Scientist: This site mixes acidic and basic side chains with exposed aromatic rings, so a binder faces charged and greasy surface at once. The target is a DUF3820 family protein from a Desulfobacteraceae bacterium, and the binder is a nanobody, numbered sequentially rather than by an antibody scheme.

Target: MGGGDPMKMPYGKFKGQDIDKLPSGYLKWVAENFDESRGQGKAICKEADEEYQFREKTGTHFYEEMP

Starting binder: QVQLQESGGGLVQAGGSLRLSCAASGTIRGIYLMGWYRQAPGKEREFVAAIYSDGLLIYADSVKGRFTISRDNAKNTVYLQMNSLKPEDTAVYYCAVIYRYYGSYDPLTYWGQGTQVTVSS

Predicted starting complex, target first:
């Protein structure tokens, strides 16, 4: 139960990476914009939103480093 | 149940260093994050640094480059190396172990009793 595997991004900038390890900016984009009409899109949006909200509650947001 | 024991706090002059330790015991399977928060007098508890179960390290902006979190998996212990300490780092530092429930974003957090860090100018 508590050790369920995270979904991985099916395409895009972070293809193949665990959703719960994405930078917070990209997580927010996925939660708001990922295509829910195709494949596992609804589940991907939900998982991204859940991790984003978890980081809100725990203060653990992180972002890509910018030059 | 999870029990956390912090150690390593103390009084240090600005520019100095301290190393905090936190040993976890009890039912410790399934930890999502383990790390450190701090609370200065009159302020809310704030995030400092943590390590994900898979080893990803995260830091609050205010401590990046000065603090380093690490973990000894054999001892279920995390460490916070604090360098270049400033008076604004003065706080009670709390170890935290955080679980994430399936299908939920609500954390379950266990806290240590805290260790005082005081940085004098």
């Amino acid at each position: 139960m508590g050790g369920g595997d995270p979904m991985k991004m099916p395409y895009g900038k972070f293809k193949g990476q665990d959703i719960d390890k994405l930078p917070s900016g990209y997580l927010k984009w996925v939660a708001e914009n990922f295509d829910e009409s195709r494949g596992q899109g609804k589940a991907i949006c939900k998982e991204a939103d859940e991790e984003y909200q978890f980081r809100e509650k725990t203060g653990t947001h992180f972002y890509e480093e910018m030059p | 149940q999870v029990q956390l024991q912090e150690s390593g706090g103390g009084l240090v002059q600005a520019g100095g260093s301290l190393r905090l330790s936190c040993a976890a015991s009890g039912t410790i399977r399934g930890i999502y994050l383990m790390g450190w928060y701090r609370q200065a007098p009159g302020k809310e508890r704030e995030f400092v640094a943590a390590i994900y179960s898979d080893g990803l390290l995260i830091y609050a902006d205010s401590v990046k480059g000065r603090f380093t979190i690490s973990r000894d998996n054999a001892k279920n212990t995390v460490y916070l190396q604090m360098n270049s300490l400033k008076p604004e780092d003065t706080a009670v530092y709390y170890c935290a172990v955080i679980y994430r429930y399936y299908g939920s974003y609500d954390p379950l957090t266990y806290w240590g009793q805290g260790t005082q860090v005081t940085v004098s100018s």

Colleague: The structures are computer models, and every effect on binding is predicted from them, not measured. At the start, the binder's CDR3 lies along the target helix bearing Glu50, Glu51, Phe54 and Lys57. CDR1 reaches target Asp20, Glu51 and Phe54, while CDR2 meets target Lys21 and Phe62. Each round is compared with the template, the best design so far.

Scientist: Predict the consequence of Y102F for target engagement.

Colleague: Probably no change, so the template stays. In CDR3, binder Tyr102 rests against target Met1, whereas phenylalanine only grazes target Gly2 and Gly3. Neither the hydroxyl nor that contact at the chain's end seems important.

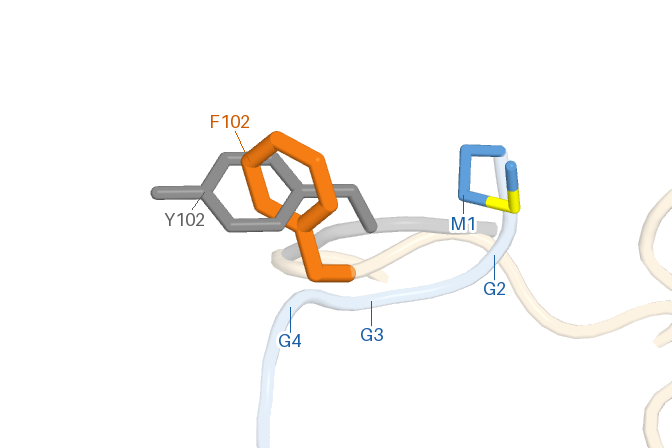
Y102F beside target Met1, Gly2, Gly3 and Gly4, with the old side chain gray, the new one orange and target residues blue. Throughout, dashed lines are the polar contacts of just the one model drawn; the description keeps to bonds found in a majority of the models.

Scientist: Tell me if L33V/P107A compromises binding.

Colleague: Yes, predicted binding is compromised, and the pair is dropped. Binder Leu33 in CDR1 contacts target Phe54 and Thr60, and binder Pro107 in CDR3 contacts target Phe54, Lys57 and Thr58. Smaller side chains may cover that surface poorly, but the variant cannot be placed reliably, and neither change can be blamed alone.

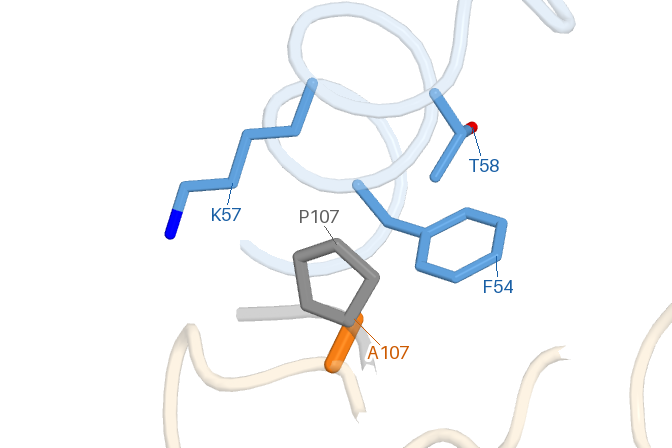
P107A with target Phe54, Lys57 and Thr58.

Scientist: Is binding lost with Y105F/P107R?

Colleague: Yes, modelled binding declines, so the template stands. Binder Tyr105 in CDR3 lies across target Glu50, Gln53, Phe54 and Lys57, while phenylalanine finds no lasting contact. Binder Arg107 forms a salt bridge with target Glu51, but the nanobody shifts. Its framework gains contacts, its Tyr32 and Leu33 leave target Phe54, and Tyr32 loses a hydrogen bond to target Glu51. The new charge pair apparently cannot repay the rearrangement.

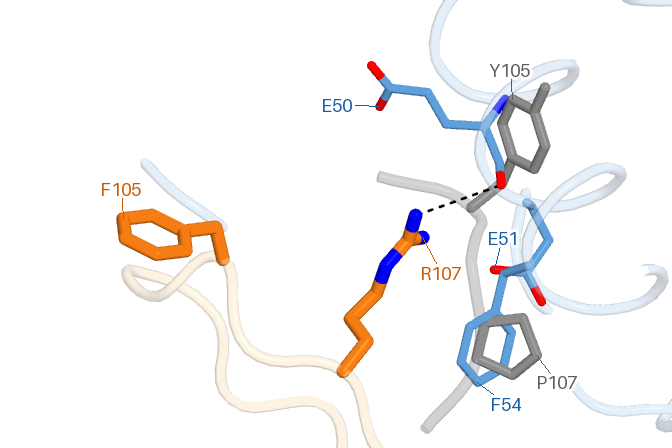
Y105F/P107R with target Glu50, Glu51 and Phe54, the old binder overlaid on the new pose.

Scientist: Should the I98P/D106Y variant bind worse than the template?

Colleague: Yes, far worse by prediction, and it is discarded. In CDR3, binder Ile98 sits against target Phe54 and Thr58, and binder Asp106 pairs with target Lys57. The variant has no dependable modelled position. Proline restricts the backbone and removes an amide hydrogen, so it may distort the loop's base, though the two changes are not separated.

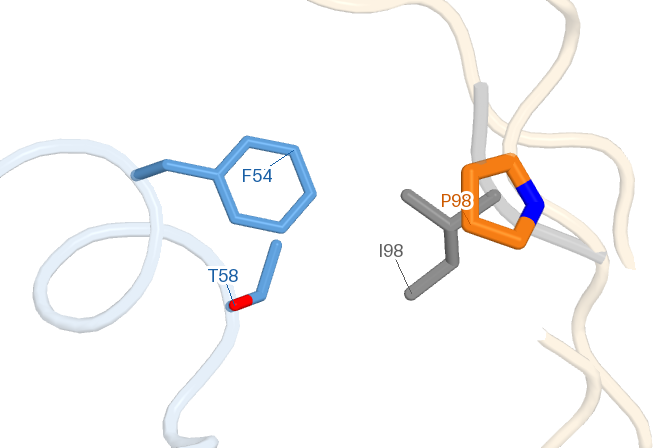
I98P with target Phe54 and Thr58, the variant overlaid on the earlier pose.

Scientist: What do you predict for engagement with L56F/Y105V?

Colleague: Probably stronger engagement, and this becomes the template. In CDR2, binder Phe56 keeps leucine's partners, target Lys21 and Phe62, and its broader ring may fit them better. Binder Val105 retains only target Glu50 and Gln53. Binder Tyr52 and Arg100 gain hydrogen bonds to the target backbone at Asp20 and Glu50, respectively, while binder Leu33 and Asp54 lose some packing. The credit belongs to the pair.

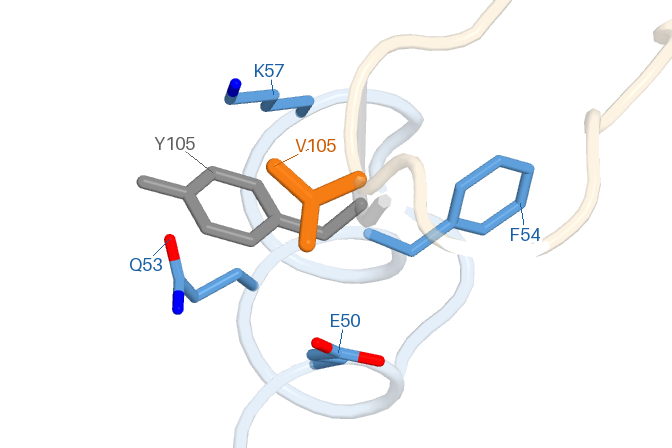
Y105V with target Glu50, Gln53, Phe54 and Lys57.

Scientist: Tell me whether Y99L compromises binding.

Colleague: No, computed binding is about the same, and the template keeps Tyr99. Either side chain at this CDR3 position only brushes target Phe54, so there seems little to lose.

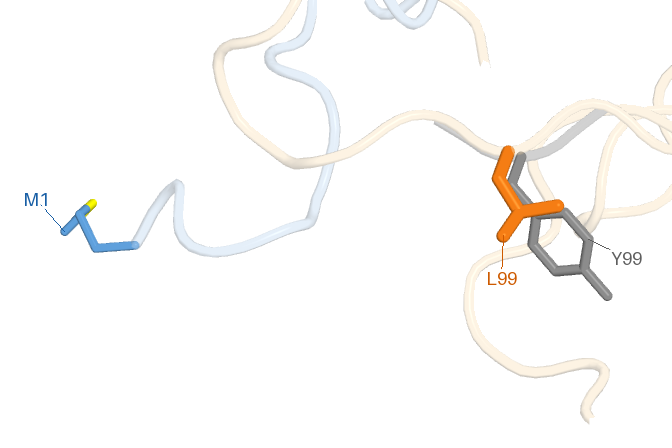
Y99L with target Met1.

Scientist: Is binding lost with L33M?

Colleague: No, a gain is predicted, and Met33 joins the template. Methionine is longer and more flexible than leucine, but both only skim target Phe54 and Thr60 here. The contacts do not explain the improvement.

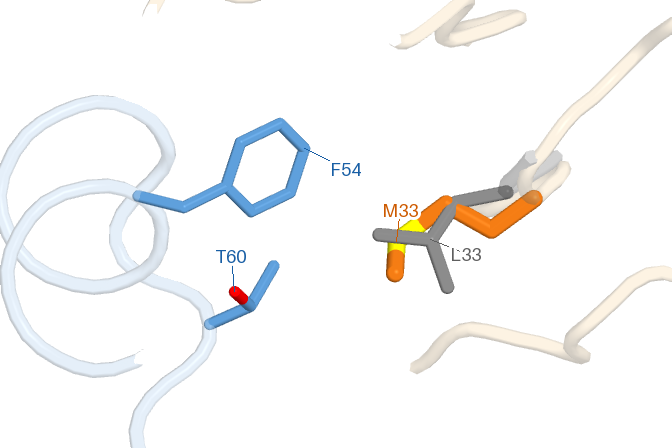
L33M with target Phe54 and Thr60.

Scientist: In deciding what to keep, should we expect Y32K to bind worse than the template?

Colleague: No, it is expected to bind better, and it is carried forward. In the template's CDR1, Tyr32 hydrogen-bonds to target Asp20 and leans on target Phe54. Lysine keeps the contact with that ring and forms salt bridges with both target Asp20 and Glu51. A hydrocarbon stem with a positive tip plausibly suits an aromatic ring beside two acids. Binder Arg100 also gains a salt bridge to target Glu50, and binder Val105 reaches target Lys57.

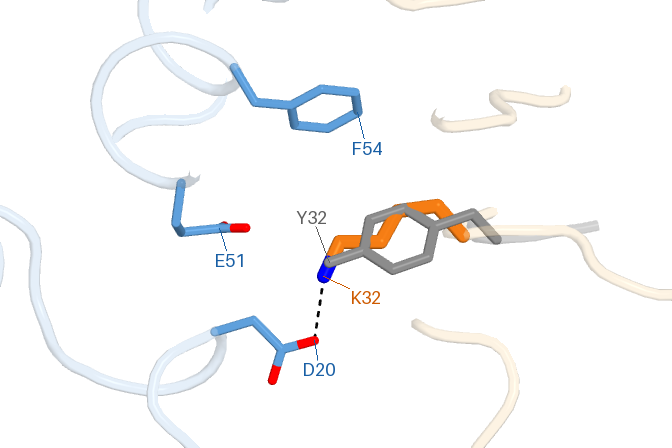
Y32K with target Asp20, Glu51 and Phe54.

Scientist: Predict what K32N does to engagement.

Colleague: Probably much weaker engagement, so Lys32 stays. Asparagine, short and neutral, loses both salt bridges and hardly reaches target Phe54. Binder Tyr52 also loses its hold on target Asp20 and Lys21, and new contacts from binder Met33 and Arg100 do not compensate. Polarity alone seems insufficient: tyrosine offers reach, and lysine offers reach and charge.

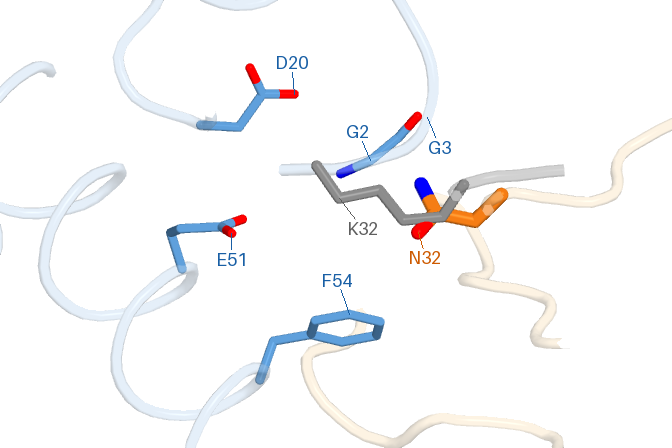
K32N with target Gly2, Gly3, Asp20, Glu51 and Phe54.

Scientist: Does Y99I/D106I compromise binding?

Colleague: No, predicted binding is intact but no better, so neither is adopted. Binder position 99 remains at the fringe of target Phe54. Binder Ile106 trades aspartate's salt bridge with target Lys57 for packing against the same lysine, perhaps an even exchange, since exposed salt bridges often contribute little.

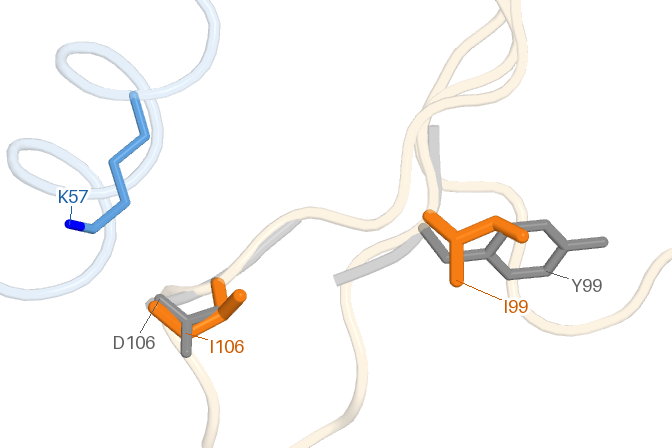
Y99I/D106I with target Lys57.

Scientist: Is binding lost with F56V?

Colleague: Yes, computed binding declines sharply, and Phe56 is retained. The ring touches target Lys21 and Phe62, whereas valine holds neither. Binder Tyr52 also loses its packing against target Asp20, although binder Asp54 gains some against target Lys21. Leucine and phenylalanine both span this gap, so valine is probably too short.

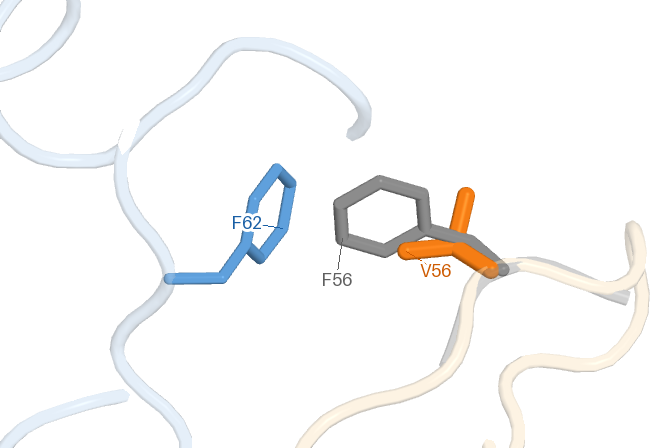
F56V with target Phe62, the old binder overlaid on the new pose.

Scientist: Should D106I/T109I bind worse than the template?

Colleague: No, it is predicted to bind about as well, and the template is unchanged. Binder Ile106 again replaces the salt bridge to target Lys57 with packing. Binder Thr109 in CDR3 has no stable partner, and isoleucine there makes only glancing contact with target Thr58.

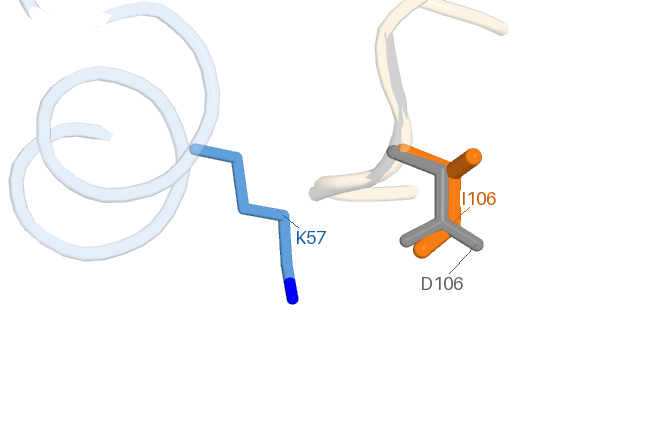
D106I with target Lys57.

Scientist: Predict the consequence of M34R/D106I.

Colleague: Probably no change in engagement, and the pair is left out. Binder Ile106 makes the same trade at target Lys57. At binder position 34 in CDR1, neither methionine nor arginine engages the target consistently, so the added charge seems to go unused.

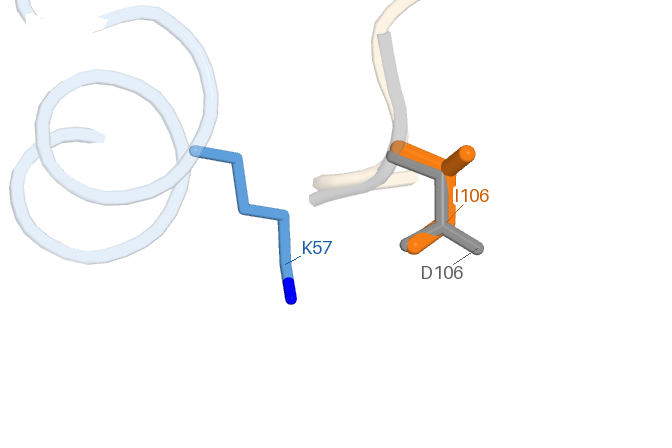
D106I beside target Lys57.

Scientist: Tell me if M34R/Y99I compromises binding.

Colleague: No, modelled binding holds level, and the template stays. Before and after, binder position 34 lacks a steady partner and position 99 just grazes target Phe54, which fits their tolerance in earlier rounds.

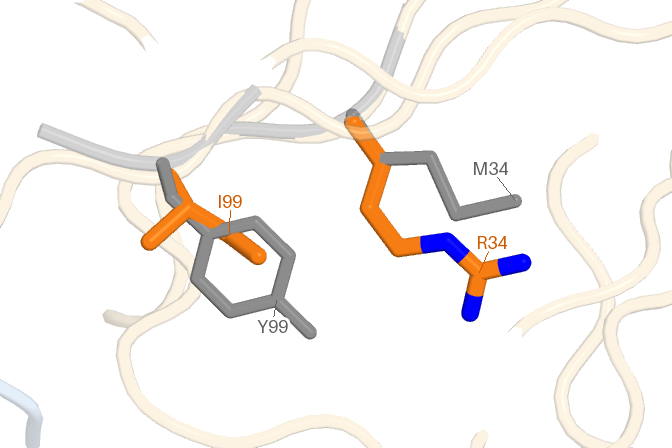
M34R/Y99I, with no target residue near enough to draw.

Scientist: Is binding lost with Y52Q/F56E?

Colleague: Yes, predicted binding falls steeply, and both are rejected. Binder Tyr52 in CDR2 hydrogen-bonds to the backbone of target Asp20 and lies against that residue and target Lys21; glutamine keeps none of this. Binder Glu56 still touches target Lys21, but both it and binder Ile58 lose target Phe62. Binder Met33 gains target Phe54, and binder Asp54 escapes the like charge of target Asp18, yet losing two rings apparently costs more. Their separate shares are unknown.

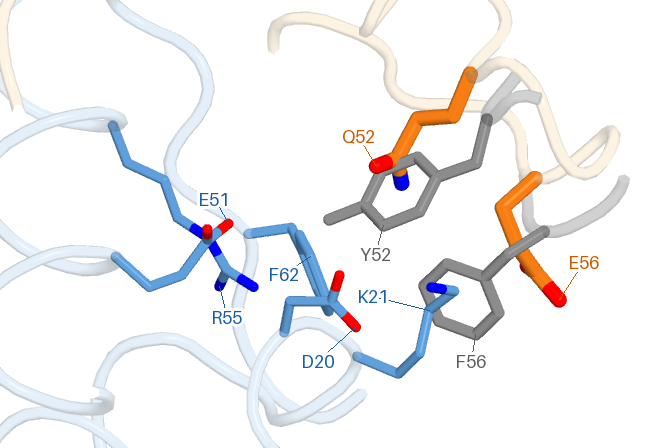
Y52Q/F56E with target Asp20, Lys21, Glu51, Arg55 and Phe62.

Scientist: Would you expect I28T to bind worse than the template?

Colleague: No, the prediction is about the same, so Ile28 remains. Neither side chain at this CDR1 position keeps contact with the target, which probably explains the indifference.

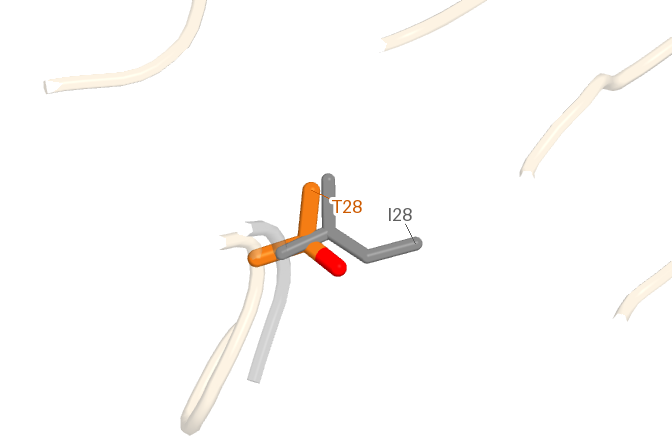
I28T, with no target residue near enough to draw.

Scientist: Which design comes out best overall?

Colleague: The one carrying Y32K/L33M/L56F/Y105V. It is predicted to bind far better than the start, and its interface is modelled with confidence.

Final binder: QVQLQESGGGLVQAGGSLRLSCAASGTIRGIKMMGWYRQAPGKEREFVAAIYSDGFLIYADSVKGRFTISRDNAKNTVYLQMNSLKPEDTAVYYCAVIYRYYGSVDPLTYWGQGTQVTVSS

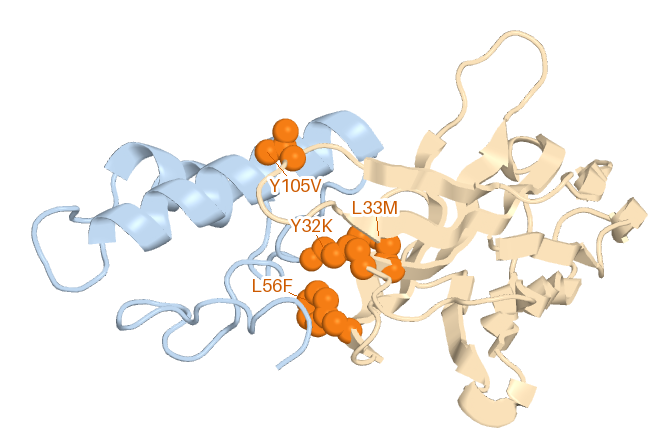
The final complex, with the target pale blue, the binder pale orange and side chains that differ from the start as orange spheres.

Scientist: What does this target want from a binder?

Colleague: The predictions favor a long, positive side chain at binder position 32, joining target Asp20 and Glu51 while lying against target Phe54. They favor aromatic rings at binder positions 52 and 56, around target Asp20, Lys21 and Phe62, although 52 is never changed alone. Methionine is preferred to leucine at 33, for reasons the contacts leave open.

Along the target helix, the best model has binder Ile98 and Pro107 covering target Phe54 and Thr58, binder Arg100 pairing with target Glu50 and Glu51, and a compact valine at 105. The binder's framework adds Tyr37 and Phe47 against target Thr58 to Thr60. Binder positions 28, 34, 99, 102, 106 and 109 tolerate the replacements tried, without benefit.

The predictions argue against a short, neutral residue at 32 or a small one at 56. On the evidence of paired changes only, they also discourage making both CDR2 aromatic positions nonaromatic and polar, putting proline at 98, or replacing binder Pro107.